# Designing a minibinder for RAD52 motif-containing protein 1

Target, RAD52 motif-containing protein 1: MAELISFVVPTQSDKVLLVWDLSAGPQAEDLSHSLSTVFSQFGLLYSVRVFPNAAVARPGFYAVIKFYSSRDAQRAQKACDGKPLFQTSPVKVRLSTRHKALRHRAFALNSSRCQELANYYFGFNGWSKRIIKMQELSGPEDGALPVPVQRQSLRFLCAVEVVLPSYGCRSPGVGVAEEPLHQQQEEGESSFLMKRKTAQKLVVQSALSDAFQKLAIVVLESGKVAVEYRPSAESIDPASEDLRGLIQVSCLPWDQSSQREEECLSDFSLEEEEPKL

Starting binder: GLAELIIRQLEGVNLNDGPFRQILEVLIEAAAAYQNGELSKEETDRVLEKAADVLDRVEDDDDEEAFFSIPVVADSLKERGLNAEIVERFWN

All structures and substitution effects described here are computed predictions, not measurements.

## Round 1

Q: Binder Ala52 has no steady target contact, while Asp56 hydrogen-bonds through its backbone to target Lys100. Does combining p.Ala52Val and p.Asp56Lys reduce affinity?

A: No, it raises predicted affinity, and this variant becomes the template for further substitutions. Val52 still lacks steady contact, and Lys56 keeps the backbone bond. Elsewhere, binder Glu59 settles against target Lys100 and binder Phe68 leaves target Ser96. These contacts do not clearly explain the gain.

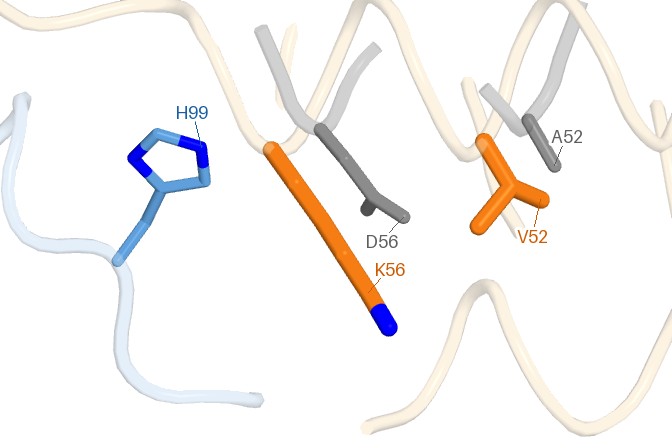
Substitutions p.Asp56Lys and p.Ala52Val, with old side chains gray, new ones orange and target His99 blue. These views use one predicted model apiece and draw its polar contacts as dashes; a bond that most other predictions lack is treated as absent in the text.

## Round 2

Q: Binder Lys56 bonds through its backbone to target Lys100, and binder Phe90 grazes target Thr97. How does p.Lys56Ala with p.Phe90Met stack up against the template?

A: Behind it on predicted binding, so the template stays. Ala56 retains the bond, and Met90 has no steady contact. With so little changed at the interface, the cost may lie in charge balance or the binder's internal packing.

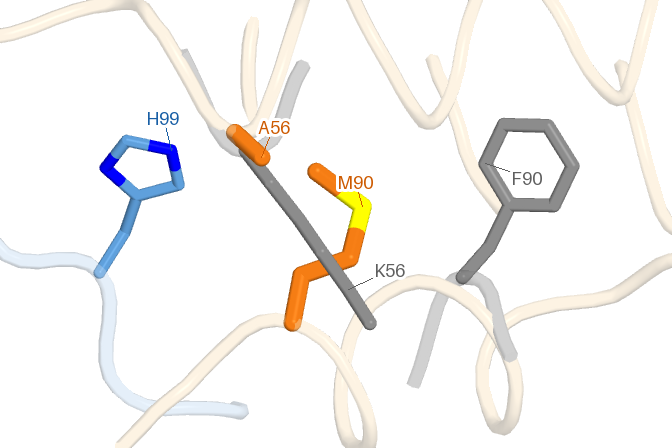
Substitutions p.Lys56Ala and p.Phe90Met, with target His99.

## Round 3

Q: Binder Glu25 has no steady target contact, while Trp91 rests against target Leu18, Trp20, Arg94 and Thr97. What do p.Glu25Met and p.Trp91Phe do to binding?

A: They enhance predicted binding, and both join the template. Met25 finds no steady partner. Phe91 lies against target Trp20 and hydrogen-bonds through its backbone to target Thr97. The smaller ring may fit more easily, or methionine may stabilize its helix, but neither effect is isolated.

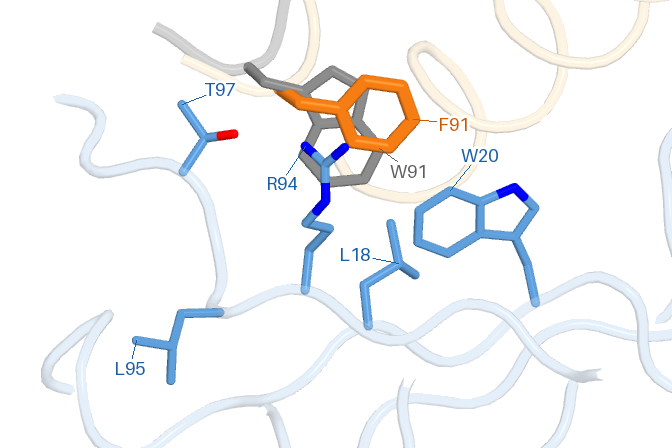
Substitution p.Trp91Phe, with target Leu18, Trp20, Arg94 and Thr97.

## Round 4

Q: Binder Ala31 touches target Val56, and binder Glu59 forms a salt bridge with target Lys100. Can I order p.Ala31His with p.Glu59Val without losing binding?

A: Yes, binding is predicted to hold steady, though the template stays unchanged. His31 still meets Val56, while Val59 only brushes target Lys100 and Ala101. The salt bridge seems dispensable, unless histidine offsets its loss.

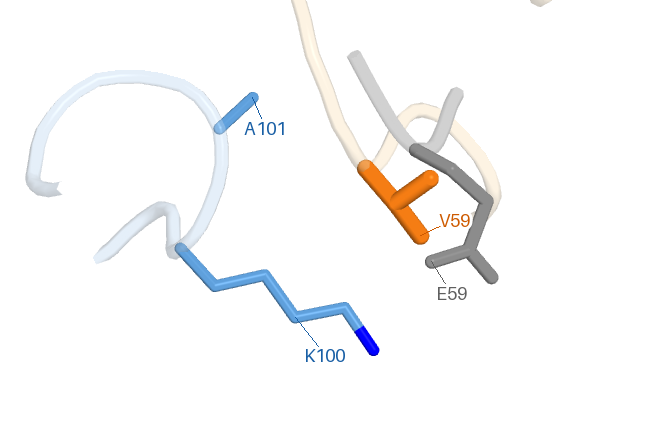
Substitution p.Glu59Val, with target Lys100 and Ala101.

## Round 5

Q: Binder Glu64 forms a salt bridge with target Lys66, and binder Pro71 skims target Leu18. I need a binder at least as good as the template. Does p.Glu64Thr with p.Pro71Asp clear that bar?

A: No, its predicted binding falls far short. The binder cannot be placed reliably, so its new contacts are unknown. Threonine cannot make the salt bridge, and aspartate would bring charge near a hydrophobic leucine. Either could hurt.

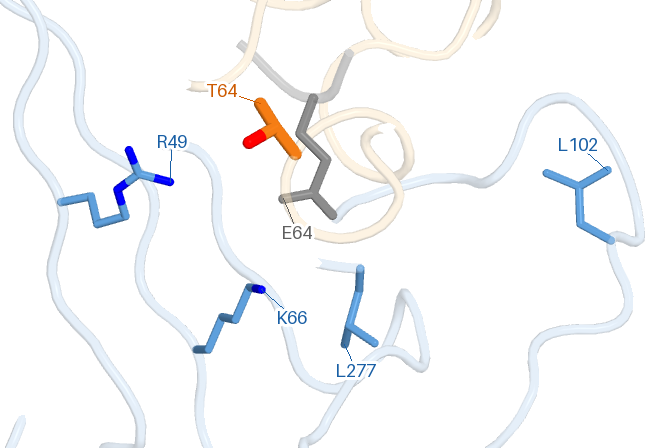
Substitution p.Glu64Thr, with target Arg49, Lys66, Leu102 and Leu277.

## Round 6

Q: Binder Phe20 nestles against target His99, Ala101 and Leu102, and binder Ile28 against target Ala54 and Val56. Does combining p.Phe20Val and p.Ile28Val reduce affinity?

A: Yes, predicted affinity drops sharply. Val20 has no steady contact, and Val28 reaches only Val56. The binder shifts, and its Ala31 and Gln35 lose their hold on Val56. The shorter side chains probably cannot brace both target loops.

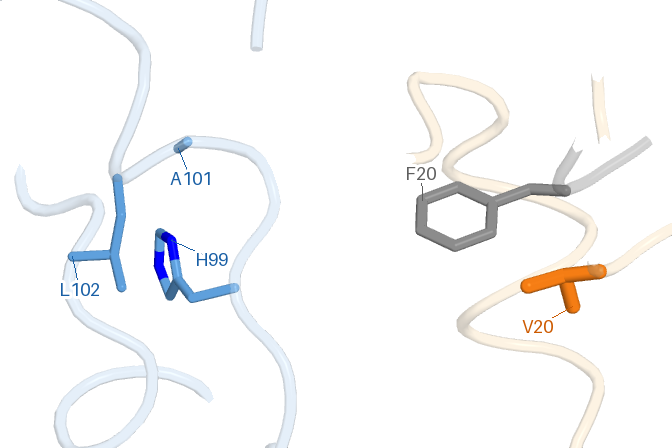
Substitution p.Phe20Val, with target His99, Ala101 and Leu102.

## Round 7

Q: Binder Val58 touches target His99, and binder Phe91 engages target Trp20 and Thr97. How does p.Val58Asn with p.Phe91Leu compare with the template?

A: Roughly level in predicted binding, so the template stands. Asn58 has no steady contact, and Leu91 keeps Trp20 but loses the backbone bond to Thr97. Binder Phe20 trades its usual partners for target Arg98. An aromatic ring at position 91 appears optional, though new contacts elsewhere may compensate.

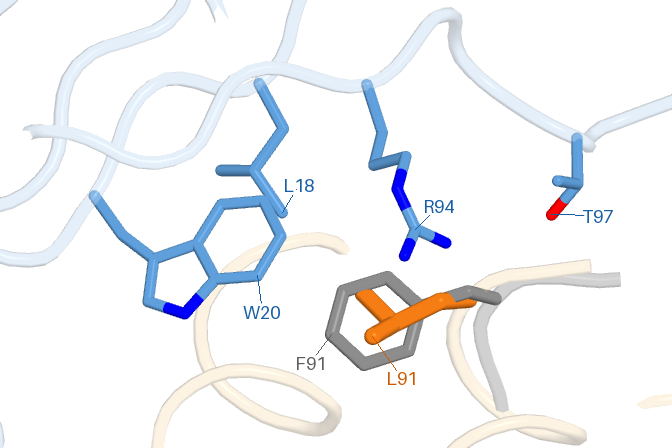
Substitution p.Phe91Leu, with target Leu18, Trp20, Arg94 and Thr97.

## Round 8

Q: Binder Phe68 covers target Val16, Leu18, Val64 and Ser96. Binder Glu79 forms a salt bridge with target Arg58, near the target's like-charged Asp21. What do p.Phe68Val and p.Glu79His do to binding?

A: They severely impair predicted binding. Val68 reaches only Val64, and His79 has no steady contact. Valine probably leaves the hydrophobic face of the target's strands poorly covered, and the lost salt bridge may add to the cost.

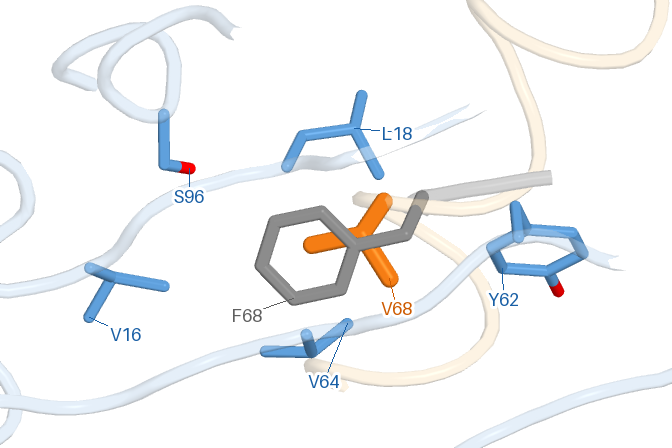
Substitution p.Phe68Val, with target Val16, Leu18, Tyr62, Val64 and Ser96.

## Round 9

Q: Binder Glu65 leans on target Phe51 and bonds through its backbone to target Tyr62, while binder Phe68 covers the patch around target Leu18. Can I order p.Glu65Leu with p.Phe68Leu without losing binding?

A: No, binding is expected to drop steeply, and no dependable arrangement of the complex emerges. Leucine, like valine, may be a poor substitute for the broad ring at position 68, although the change at 65 could also be responsible.

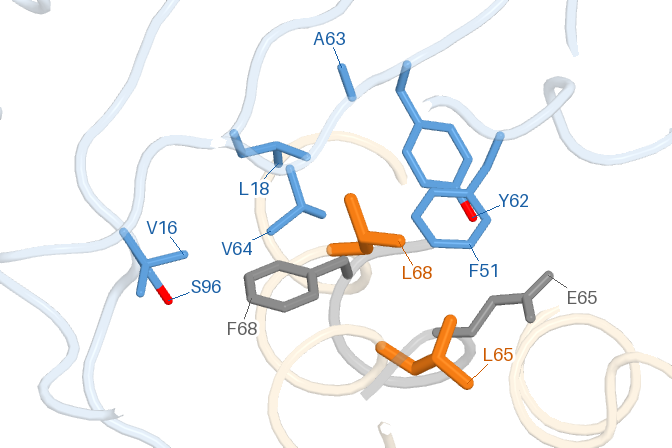
Substitutions p.Phe68Leu and p.Glu65Leu, with target residues including Leu18, Phe51, Tyr62 and Val64.

## Round 10

Q: Binder Phe20 meets target His99, Ala101 and Leu102, and binder Glu65 meets target Phe51 and Tyr62. Does p.Phe20Ile with p.Glu65Gln at least match the template?

A: No, it falls far short in predicted binding. Gln65 preserves glutamate's contacts, but Ile20 makes no steady ones, and several binder contacts with target Ala54 and Val56 disappear. As in round 6, losing the ring at position 20 is a likely cause, though the lost charge could matter too.

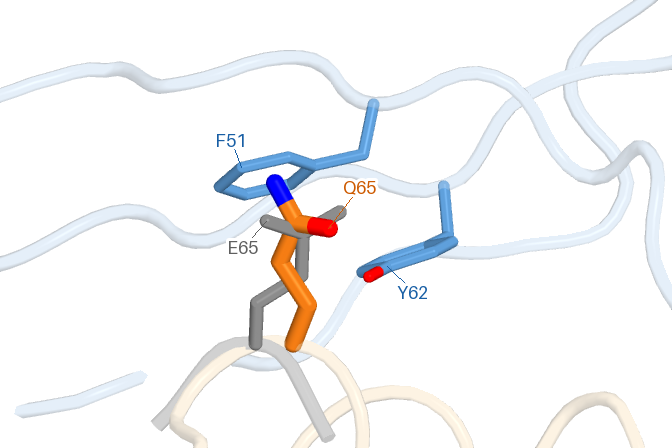
Substitution p.Glu65Gln, with target Phe51 and Tyr62.

## Round 11

Q: Binder Glu59 pairs with target Lys100, and binder Phe67 presses against target Thr97, His99 and Leu102. Does combining p.Glu59Asp and p.Phe67Arg reduce affinity?

A: Yes, it greatly reduces modelled affinity. Asp59 touches Lys100 without a salt bridge, Arg67 keeps only His99, adding a hydrogen bond, and the binder shifts. Since round 4 tolerates losing that bridge, the likelier cause is replacing a hydrophobic ring with a charged side chain.

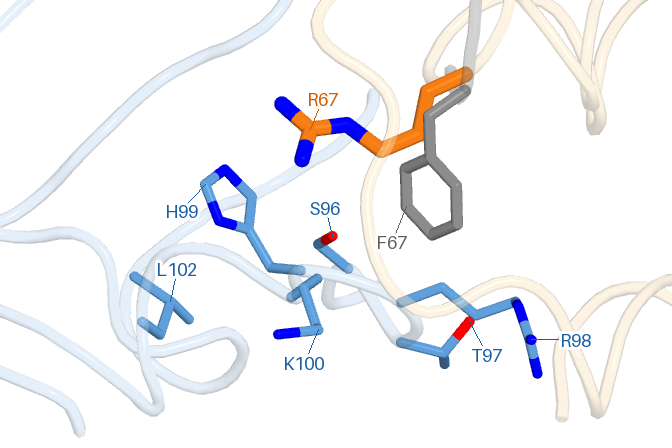
Substitution p.Phe67Arg, with target residues including Thr97, His99 and Leu102.

## Round 12

Q: Binder Ala32 lightly touches target Val56, and binder Phe67 sits against target Thr97, His99 and Leu102. How does p.Ala32Tyr with p.Phe67Pro stack up against the template?

A: Far behind on predicted binding, with no trustworthy placement on the target. Proline removes the ring and probably distorts the binder's fourth helix, which supplies much of the interface. The bulky tyrosine might also crowd Val56.

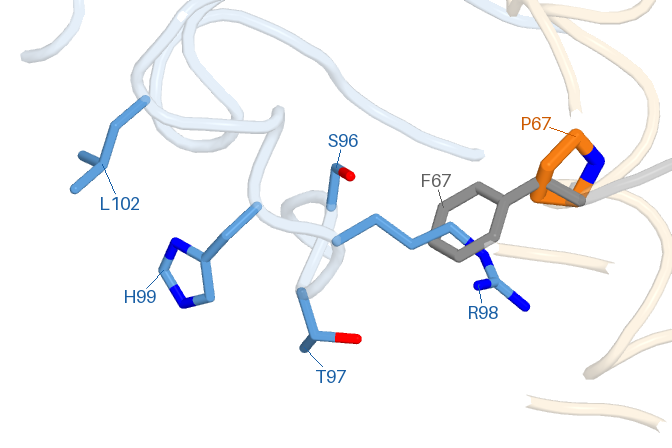
Substitution p.Phe67Pro, with target Ser96, Thr97, Arg98, His99 and Leu102.

## Round 13

Q: Binder Ser69 lies against target Tyr62, and binder Asn92 just reaches target Thr97 and Arg98. What do p.Ser69Val and p.Asn92Tyr do to binding?

A: They greatly impair predicted binding and leave the complex too uncertain to assign contacts. Branched valine may not fit where small, polar serine does, or the terminal tyrosine may crowd the target's loop.

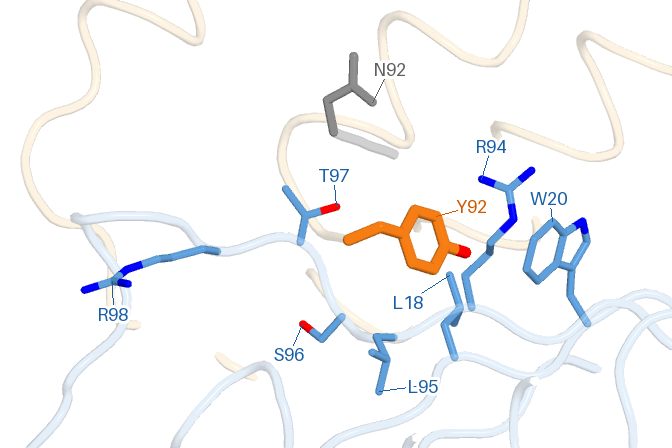
Substitution p.Asn92Tyr, laid onto the template's pose, with target residues including Trp20, Thr97 and Arg98.

## Round 14

Q: Binder Glu79 pairs with target Arg58, and binder Phe91 engages target Trp20 and Thr97. Can I order p.Glu79Gln with p.Phe91Tyr without losing binding?

A: No, a large drop is predicted. Gln79 only grazes target Asp21 and Arg58, while Tyr91 keeps phenylalanine's contacts and adds target Arg94. The broken salt bridge, also seen in round 8, is a plausible cause, but a penalty for tyrosine's hydroxyl cannot be excluded.

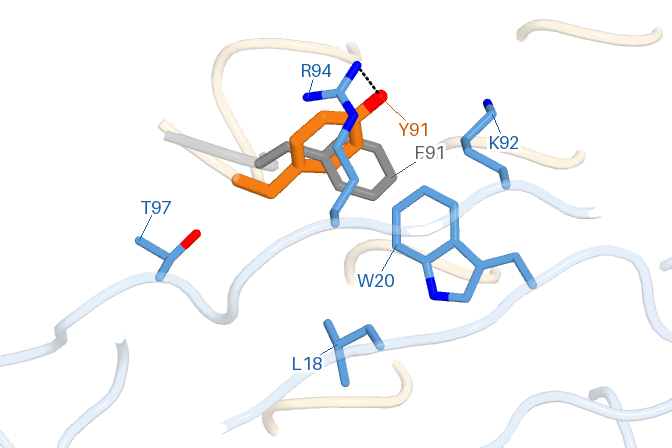
Substitution p.Phe91Tyr, with target Leu18, Trp20, Lys92, Arg94 and Thr97.

## What the predictions favor

The best design is the round 3 template, carrying p.Glu25Met, p.Ala52Val, p.Asp56Lys and p.Trp91Phe. Its predicted binding is far better than the starting binder's.

Final binder: GLAELIIRQLEGVNLNDGPFRQILMVLIEAAAAYQNGELSKEETDRVLEKAVDVLKRVEDDDDEEAFFSIPVVADSLKERGLNAEIVERFFN

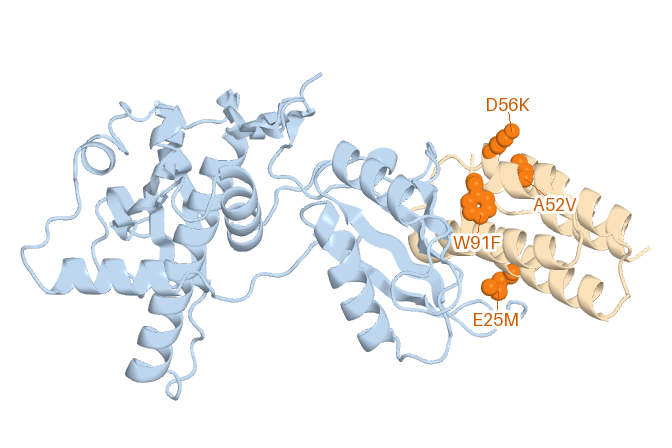
The final complex, with the target pale blue, the binder pale orange and side chains that differ from the start as orange spheres.

Because the substitutions come in pairs, preferences at single positions are inferences. The predictions favor phenylalanine at binder position 68, over target Val16, Leu18 and Val64, and at binder positions 20 and 67, against target His99 and Leu102. They also favor binder Ile28 beside target Ala54 and Val56. At binder position 91, facing target Trp20, phenylalanine does well and leucine appears tolerated.

Around these hydrophobic contacts, the predictions favor keeping the binder's small Ser69 against target Tyr62, and its acidic Glu64 and Glu79 opposite target Lys66 and Arg58. Binder positions 31, 58 and 59 look more forgiving.

The changes to avoid in the binder, by these predictions, are smaller aliphatic residues at 20 or 68, arginine or proline at 67, and loss of the negative charge at 64 or 79.